Mutations of a minibinder against TabA

The target was the toxin-antitoxin biofilm protein TabA from Sporomusaceae.

Target sequence: MIVGHISNIEKEAPAFHPAIVMGLKFLANADFGALSPGRYTIDGDDMYVNIDHYQTEPKEIRRPEAHQKYIDIQYLIAGEEIIGVSLLASKYPVMEDKLATSDVIFYQSVDDEADVIMTQGMYAVLFPWDVHRPCCNRLASRPVRKAVVKIRTGLLTE

Starting binder sequence: SSLFIYIPDSEFEERKAEHEAELEEAKKNFEASMAAAKGSSDAEKEAIIKKYKSDVAELNLWFNIFRFKRELNQ

Predicted complex (target, then binder):
Amino acid sequence: MIVGHISNIEKEAPAFHPAIVMGLKFLANADFGALSPGRYTIDGDDMYVNIDHYQTEPKEIRRPEAHQKYIDIQYLIAGEEIIGVSLLASKYPVMEDKLATSDVIFYQSVDDEADVIMTQGMYAVLFPWDVHRPCCNRLASRPVRKAVVKIRTGLLTE
Amino acid sequence: SSLFIYIPDSEFEERKAEHEAELEEAKKNFEASMAAAKGSSDAEKEAIIKKYKSDVAELNLWFNIFRFKRELNQ
Repeated sequence: MIVGHISNIEKEAPAFHPAIVMGLKFLANADFGALSPGRYTIDGDDMYVNIDHYQTEPKEIRRPEAHQKYIDIQYLIAGEEIIGVSLLASKYPVMEDKLATSDVIFYQSVDDEADVIMTQGMYAVLFPWDVHRPCCNRLASRPVRKAVVKIRTGLLTE
Repeated sequence: SSLFIYIPDSEFEERKAEHEAELEEAKKNFEASMAAAKGSSDAEKEAIIKKYKSDVAELNLWFNIFRFKRELNQ
């Protein structure tokens, strides 16, 4: 997992894989105020972004999830949320396995979950082993605008 | 993946010129739509303005993707 603020990407970019830098440069330079919600292609099926908005929910009703085919860069355009993250790779009890159809697996429970406070301009890079519980209330249910860059895992090994 | 492809200066300048032409066309289409909407409701004019801003944001987005691909491979 990598957590940062978009304002620091020029200083931090030399430490990141070029595919991650590409996703972060996209996020830093997009006019989100004028862009419609939806999916935008960055590099075919290898890299794309989803722009969405939603209300945050109580952590207790949010499901821990992971992805296997794609890496997430979750970027807060506006608002705030908590992302719960379990950093130790483990075999947690599976609630629902949609990996084959939707590149997502949901877990019943996780161990040693850390709460990451996400505010405007923050991003989180979530690898396949980063089990995460997104869209959680910080204090109360709030509107959030979020961009999620999807990077195919094969790009990191090229 | 096209992400790691070298982009020569001549190709970059050609794409930049295309981008500038696309922005100018979008501006002309917006001006024509606003002229045709003279006497229309505020809601109709606002929809034209919103579409123009969205069109420009997408054009800039596609050009920025191309520019960043070049920067990564320089």

All structures and outcomes described here were predicted, not measured, and real binding may differ.

1. The first trial combined W62→N and K69→M in the binder's second helix. W62 had rested against target Y40, and K69 had formed a salt bridge with target D43. Upon these mutations, the complex was predicted to form less readily, and the starting design remained the running best. N62 made no steady contact, and M69 only grazed target M22. Losing the aromatic contact, the charge pair or both probably accounted for the decline.

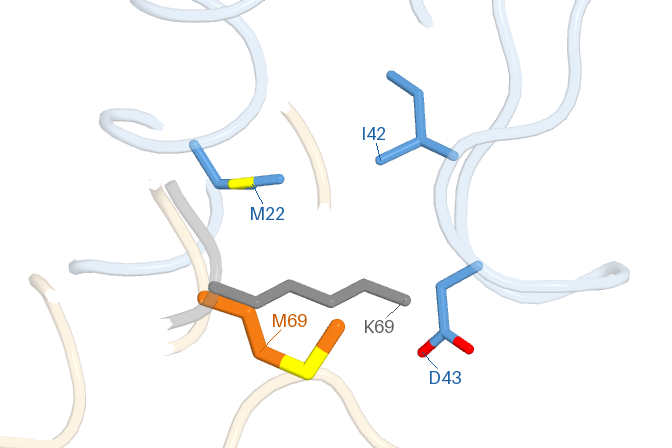
K69→M near target M22, I42 and D43, with the old side chain gray, the new one orange and target residues blue. In every panel, a dashed line is a polar contact in that particular model; some don't hold up in repeat predictions, and the text doesn't count them.

2. S54→M and L72→W enlarged two side chains of the same helix. S54 had brushed target A34 and S36, while L72 had lain against target P18, V21 and M22. This binder was expected to bind far less avidly than the running best and was dropped. It could not be placed reliably on the target, so crowding by either larger residue was only a possible explanation.

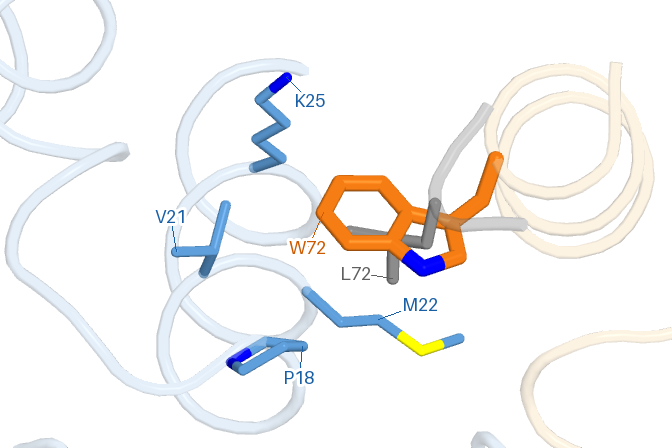
L72→W with target P18, V21, M22 and K25.

3. L3→E and L61→Y replaced two leucines. L3, in the binder's N-terminal loop, had touched target A19 and M22 and hydrogen-bonded through its backbone to target D43; helical L61 had met target F26, L35 and Y40. Our model estimated that the pair greatly diminished binding, and neither was kept. No dependable complex emerged. A charge or a hydroxyl-bearing ring may have been costly among these nonpolar partners.

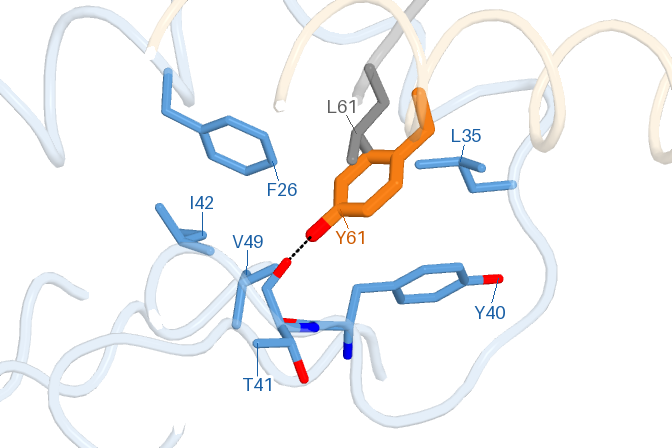
L61→Y among target residues including F26, L35, Y40 and I42.

4. L3→V shortened the binder residue facing target A19, M22 and D43, while N64→F replaced one that had skimmed target N29. With both introduced, predicted affinity held roughly steady, and the running best stood. F64 settled against target F26, N29 and A30, but V3 had no steady partner, and binder S1 and S2 lost their hydrogen bonds to target D43. New packing along the helix may have offset a loosened N-terminus.

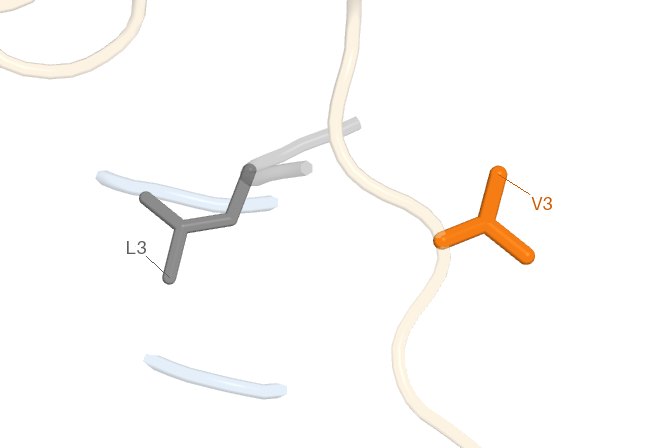
L3→V, with the old binder laid onto the new pose and no target residue close enough to be drawn.

5. E58→M and L61→F altered two binder residues adjoining target Y40, of which L61 had also reached target F26 and L35. When it came to this pair, modelled binding got worse, and both were discarded. Both new residues still met target Y40, and F61 retained target F26 but not L35. A rigid ring perhaps fitted this patch poorly, although removal of the charge at binder position 58 could also have mattered.

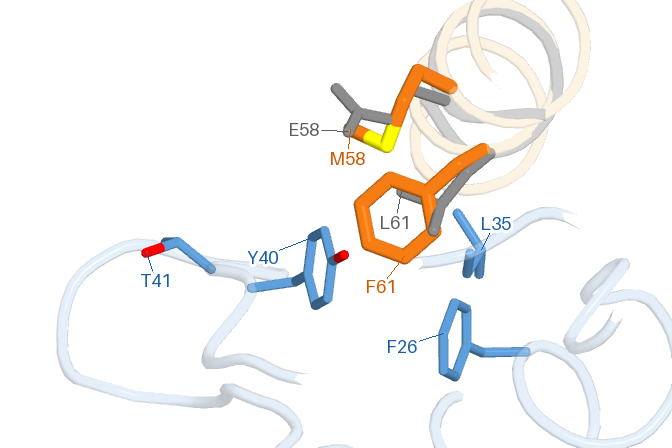
L61→F and E58→M with target F26, L35, Y40 and T41.

6. L3→V was next paired with F68→D. L3 had engaged target A19, M22 and D43, and helical F68 had covered target M22, K25 and N29. The predicted interaction lost much strength against the running best, which was retained. The variant had no trustworthy placement. Since valine had been tolerated in trial 4, suspicion fell on a carboxylate beside target M22, though F64 might have masked the valine's cost in that trial.

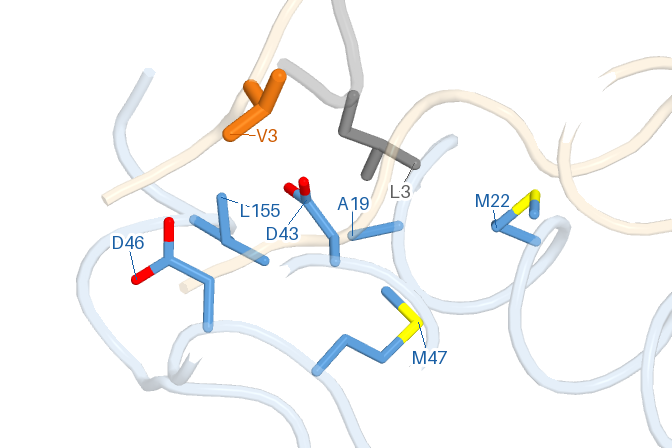
L3→V, with the variant laid onto the earlier design's pose, near target residues including A19, M22 and D43.

7. S2→N changed a binder loop residue that had hydrogen-bonded to target D43. Upon this mutation, the complex was predicted to form about as readily, and serine was kept. N2 made only glancing contact with target D43, suggesting that this particular bond contributed little, perhaps because other binder residues held the same aspartate.

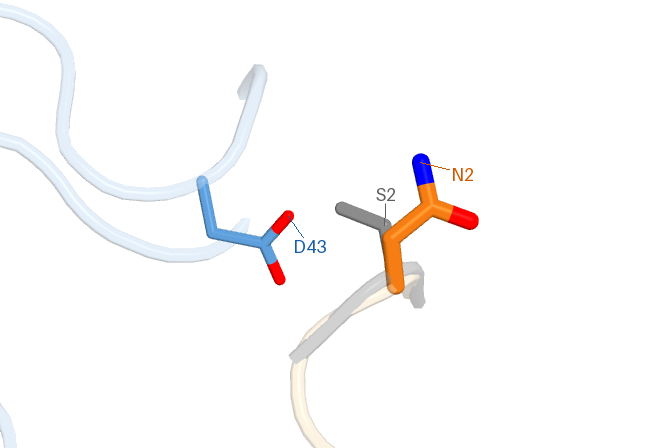
S2→N beside target D43.

8. A57→V added bulk where the binder's helix had sat against target A34 and L35. This binder was expected to bind far less avidly than the running best and was set aside. Its position on the target was uncertain. The likely reading was that the helix approached this target loop too closely to admit a branched side chain.

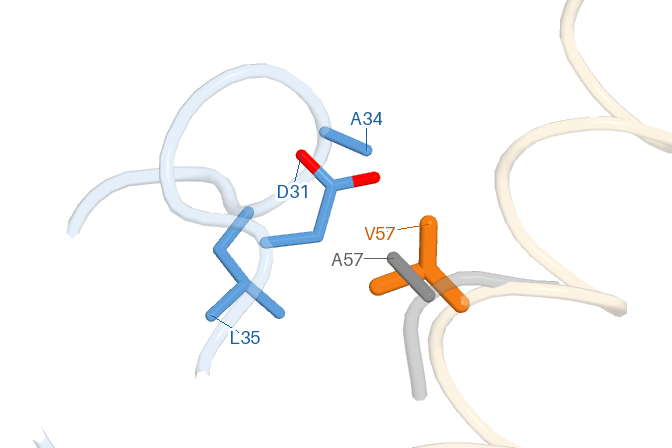
A57→V with target D31, A34 and L35.

9. F4→Y and W62→H exchanged two aromatic residues of the binder, which had touched target E158 and Y40, respectively. Our model estimated that the pair boosted binding, and the variant became the running best. Y4 kept the contact with target E158 and added a hydrogen bond to the backbone of target L155, whereas H62 had no steady partner. The added hydroxyl was a plausible source of the gain, but neither mutation was tested alone.

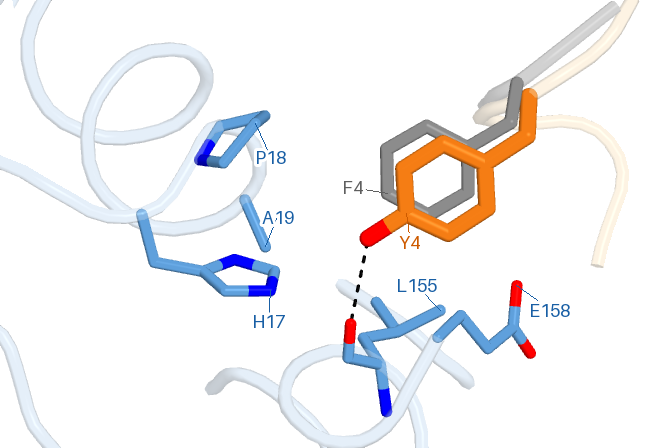
F4→Y with target H17, P18, A19, L155 and E158.

10. I65→F and F68→Y changed neighbouring turns of the binder's helix. I65 had contacted target M22, F26 and I42, and F68 target M22, K25 and N29. With both introduced, predicted affinity fell, so neither was carried forward. Y68 added a hydrogen bond to target N29, while F65 left target F26 and reached D43 and M47. Binder S1 and L3 lost their bonds to target D43, suggesting that the added bulk disturbed the adjacent loop.

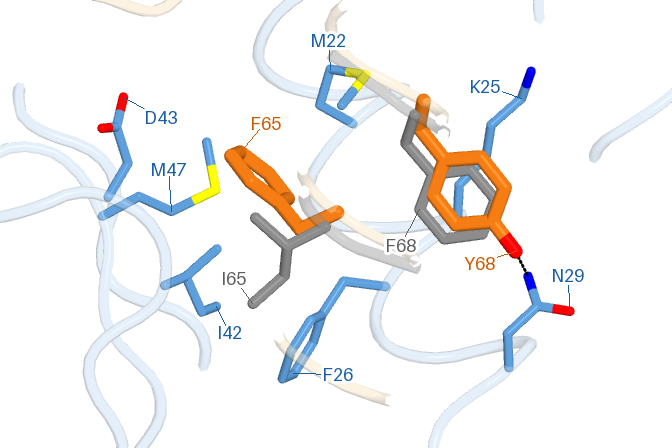
I65→F and F68→Y with target residues including M22, F26, N29, I42 and D43.

11. Y4→H replaced the binder tyrosine that had touched target E158 and bonded to the backbone of target L155. For this mutation, modelled binding got worse, and tyrosine stayed. H4 still met target E158, but the bond to L155 disappeared, as did that between binder L3 and target D43. Histidine was probably too short to stand in for the phenol.

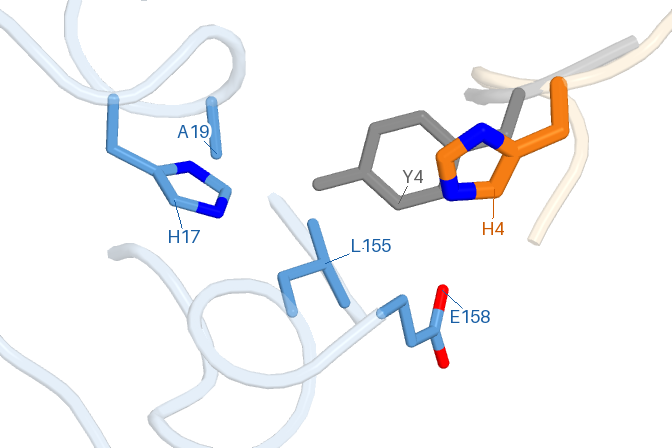
Y4→H with target H17, A19, L155 and E158.

12. L61→M altered a binder residue that, in the running best, lay against target F26 and L35. The predicted interaction gained strength, and this variant became the running best. M61 contacted target F26 and Y40. Its flexible, unbranched chain may have adapted to the aromatic patch better than leucine or the rings tried earlier, although the exchange of partners did not itself explain the gain.

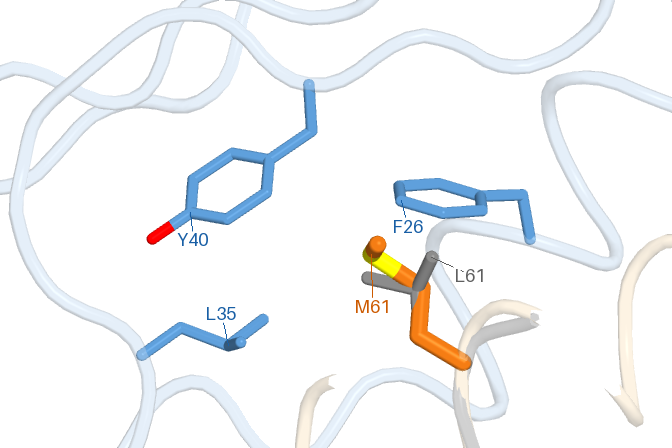
L61→M with target F26, L35 and Y40.

13. E58→Q and E71→D modified two glutamates of the binder's helix. E58 had leaned on target Y40, and E71 had formed a salt bridge with target K25. Upon these mutations, the complex was predicted to form less readily, and both were dropped. Q58 preserved its contact, but D71 had no steady partner. The shorter acid probably could not reach the lysine, though neutralising position 58 may have contributed.

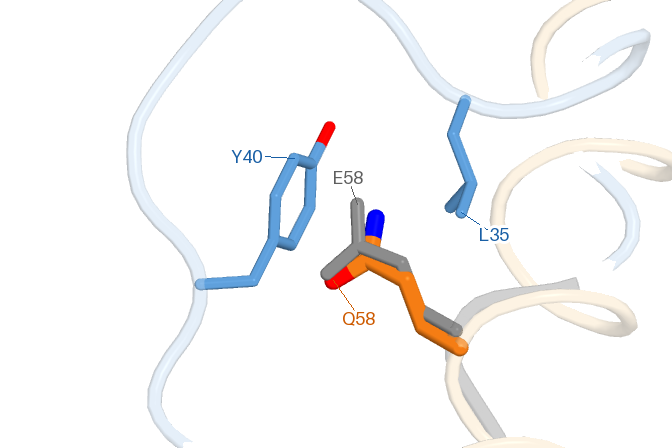
E58→Q with target L35 and Y40.

14. K45→R changed a residue of the binder's second helix that had no lasting contact with the target. This binder was expected to bind about as avidly as the running best and was not adopted. R45 likewise found no partner, consistent with a charge-preserving exchange outside the interface.

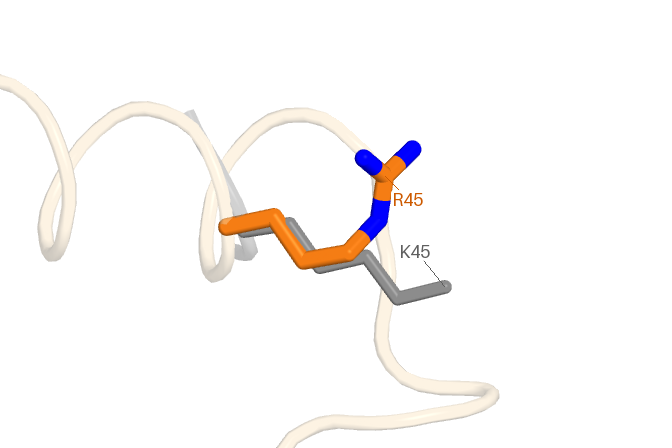
K45→R, with no target residue near enough to be drawn.

15. H62→W restored the starting tryptophan and came with F68→L. H62 had lacked a steady partner, while F68 had spanned target M22, K25, F26 and N29. Our model estimated that the pair boosted binding, giving a new running best. W62 regained target Y40, and L68 kept target M22 and K25. Binder S2 gained a backbone hydrogen bond to target D43, binder L3 reached target M47, and binder S54 bonded to the backbone of target A34, although binder E71 lost its salt bridge and binder I65 left target M22. The binder may have seated better overall, but the two mutations' shares could not be separated.

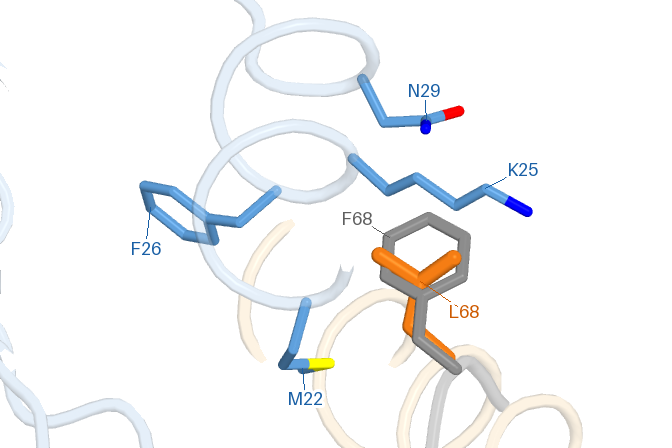
F68→L with target M22, K25, F26 and N29.

16. A57→Y put a large ring where the binder's alanine had nestled against target D31, A34 and L35. With it introduced, predicted affinity fell sharply, and alanine was retained. As with valine, no reliable arrangement of the complex was found, which again suggested room for little more than a methyl group.

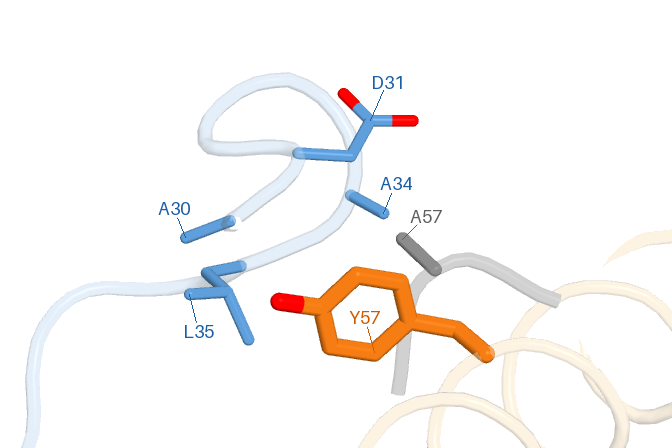
A57→Y with target A30, D31, A34 and L35.

17. L3→Q replaced the binder leucine that by then touched target A19, M22, M47 and L155 and bonded through its backbone to target D43. With this mutation, modelled binding got worse, and leucine stayed. Q3 retained only target L155. Binder S2 and Y4 lost their hydrogen bonds to the target, although binder E71 recovered its salt bridge. A polar amide probably anchored the loop less well in this nonpolar site.

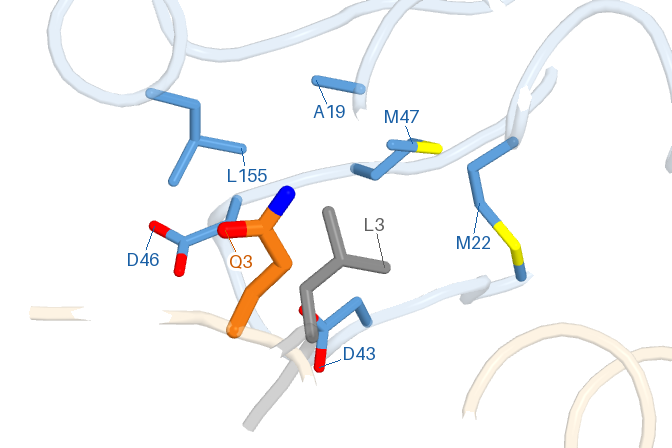
L3→Q with target residues including A19, M22, D43, M47 and L155.

The best design overall came from trial 15 and was predicted to bind far better than the start. It carried F4→Y, L61→M and F68→L, with position 62 returned to tryptophan.

Final binder sequence: SSLYIYIPDSEFEERKAEHEAELEEAKKNFEASMAAAKGSSDAEKEAIIKKYKSDVAELNMWFNIFRLKRELNQ

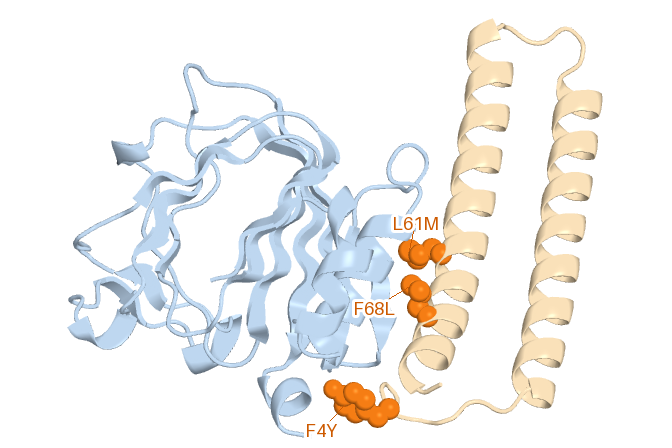
The whole final complex, with the target pale blue, the binder pale orange and side chains that differ from the start as orange spheres.

The predictions favored a binder that laid a nonpolar helical face across target M22, F26, L35, Y40 and I42. On that face, single mutations supported a small alanine at 57 and a flexible methionine at 61. Paired mutations, less decisively, supported tryptophan at 62, isoleucine at 65 and leucine at 68, along with glutamate at 58 beside target Y40 and lysine at 69 opposite target D43. In the binder's N-terminal loop, which also hydrogen-bonded to that aspartate, the predictions favored leucine at 3 as a hydrophobic anchor and tyrosine at 4 to reach the backbone of target L155.

They disfavored larger residues at binder position 57, polar ones at 3 and histidine at 4. On the evidence of paired mutations only, they also argued against rings at 61, 65 or 72 and against aspartate at 68 or 71.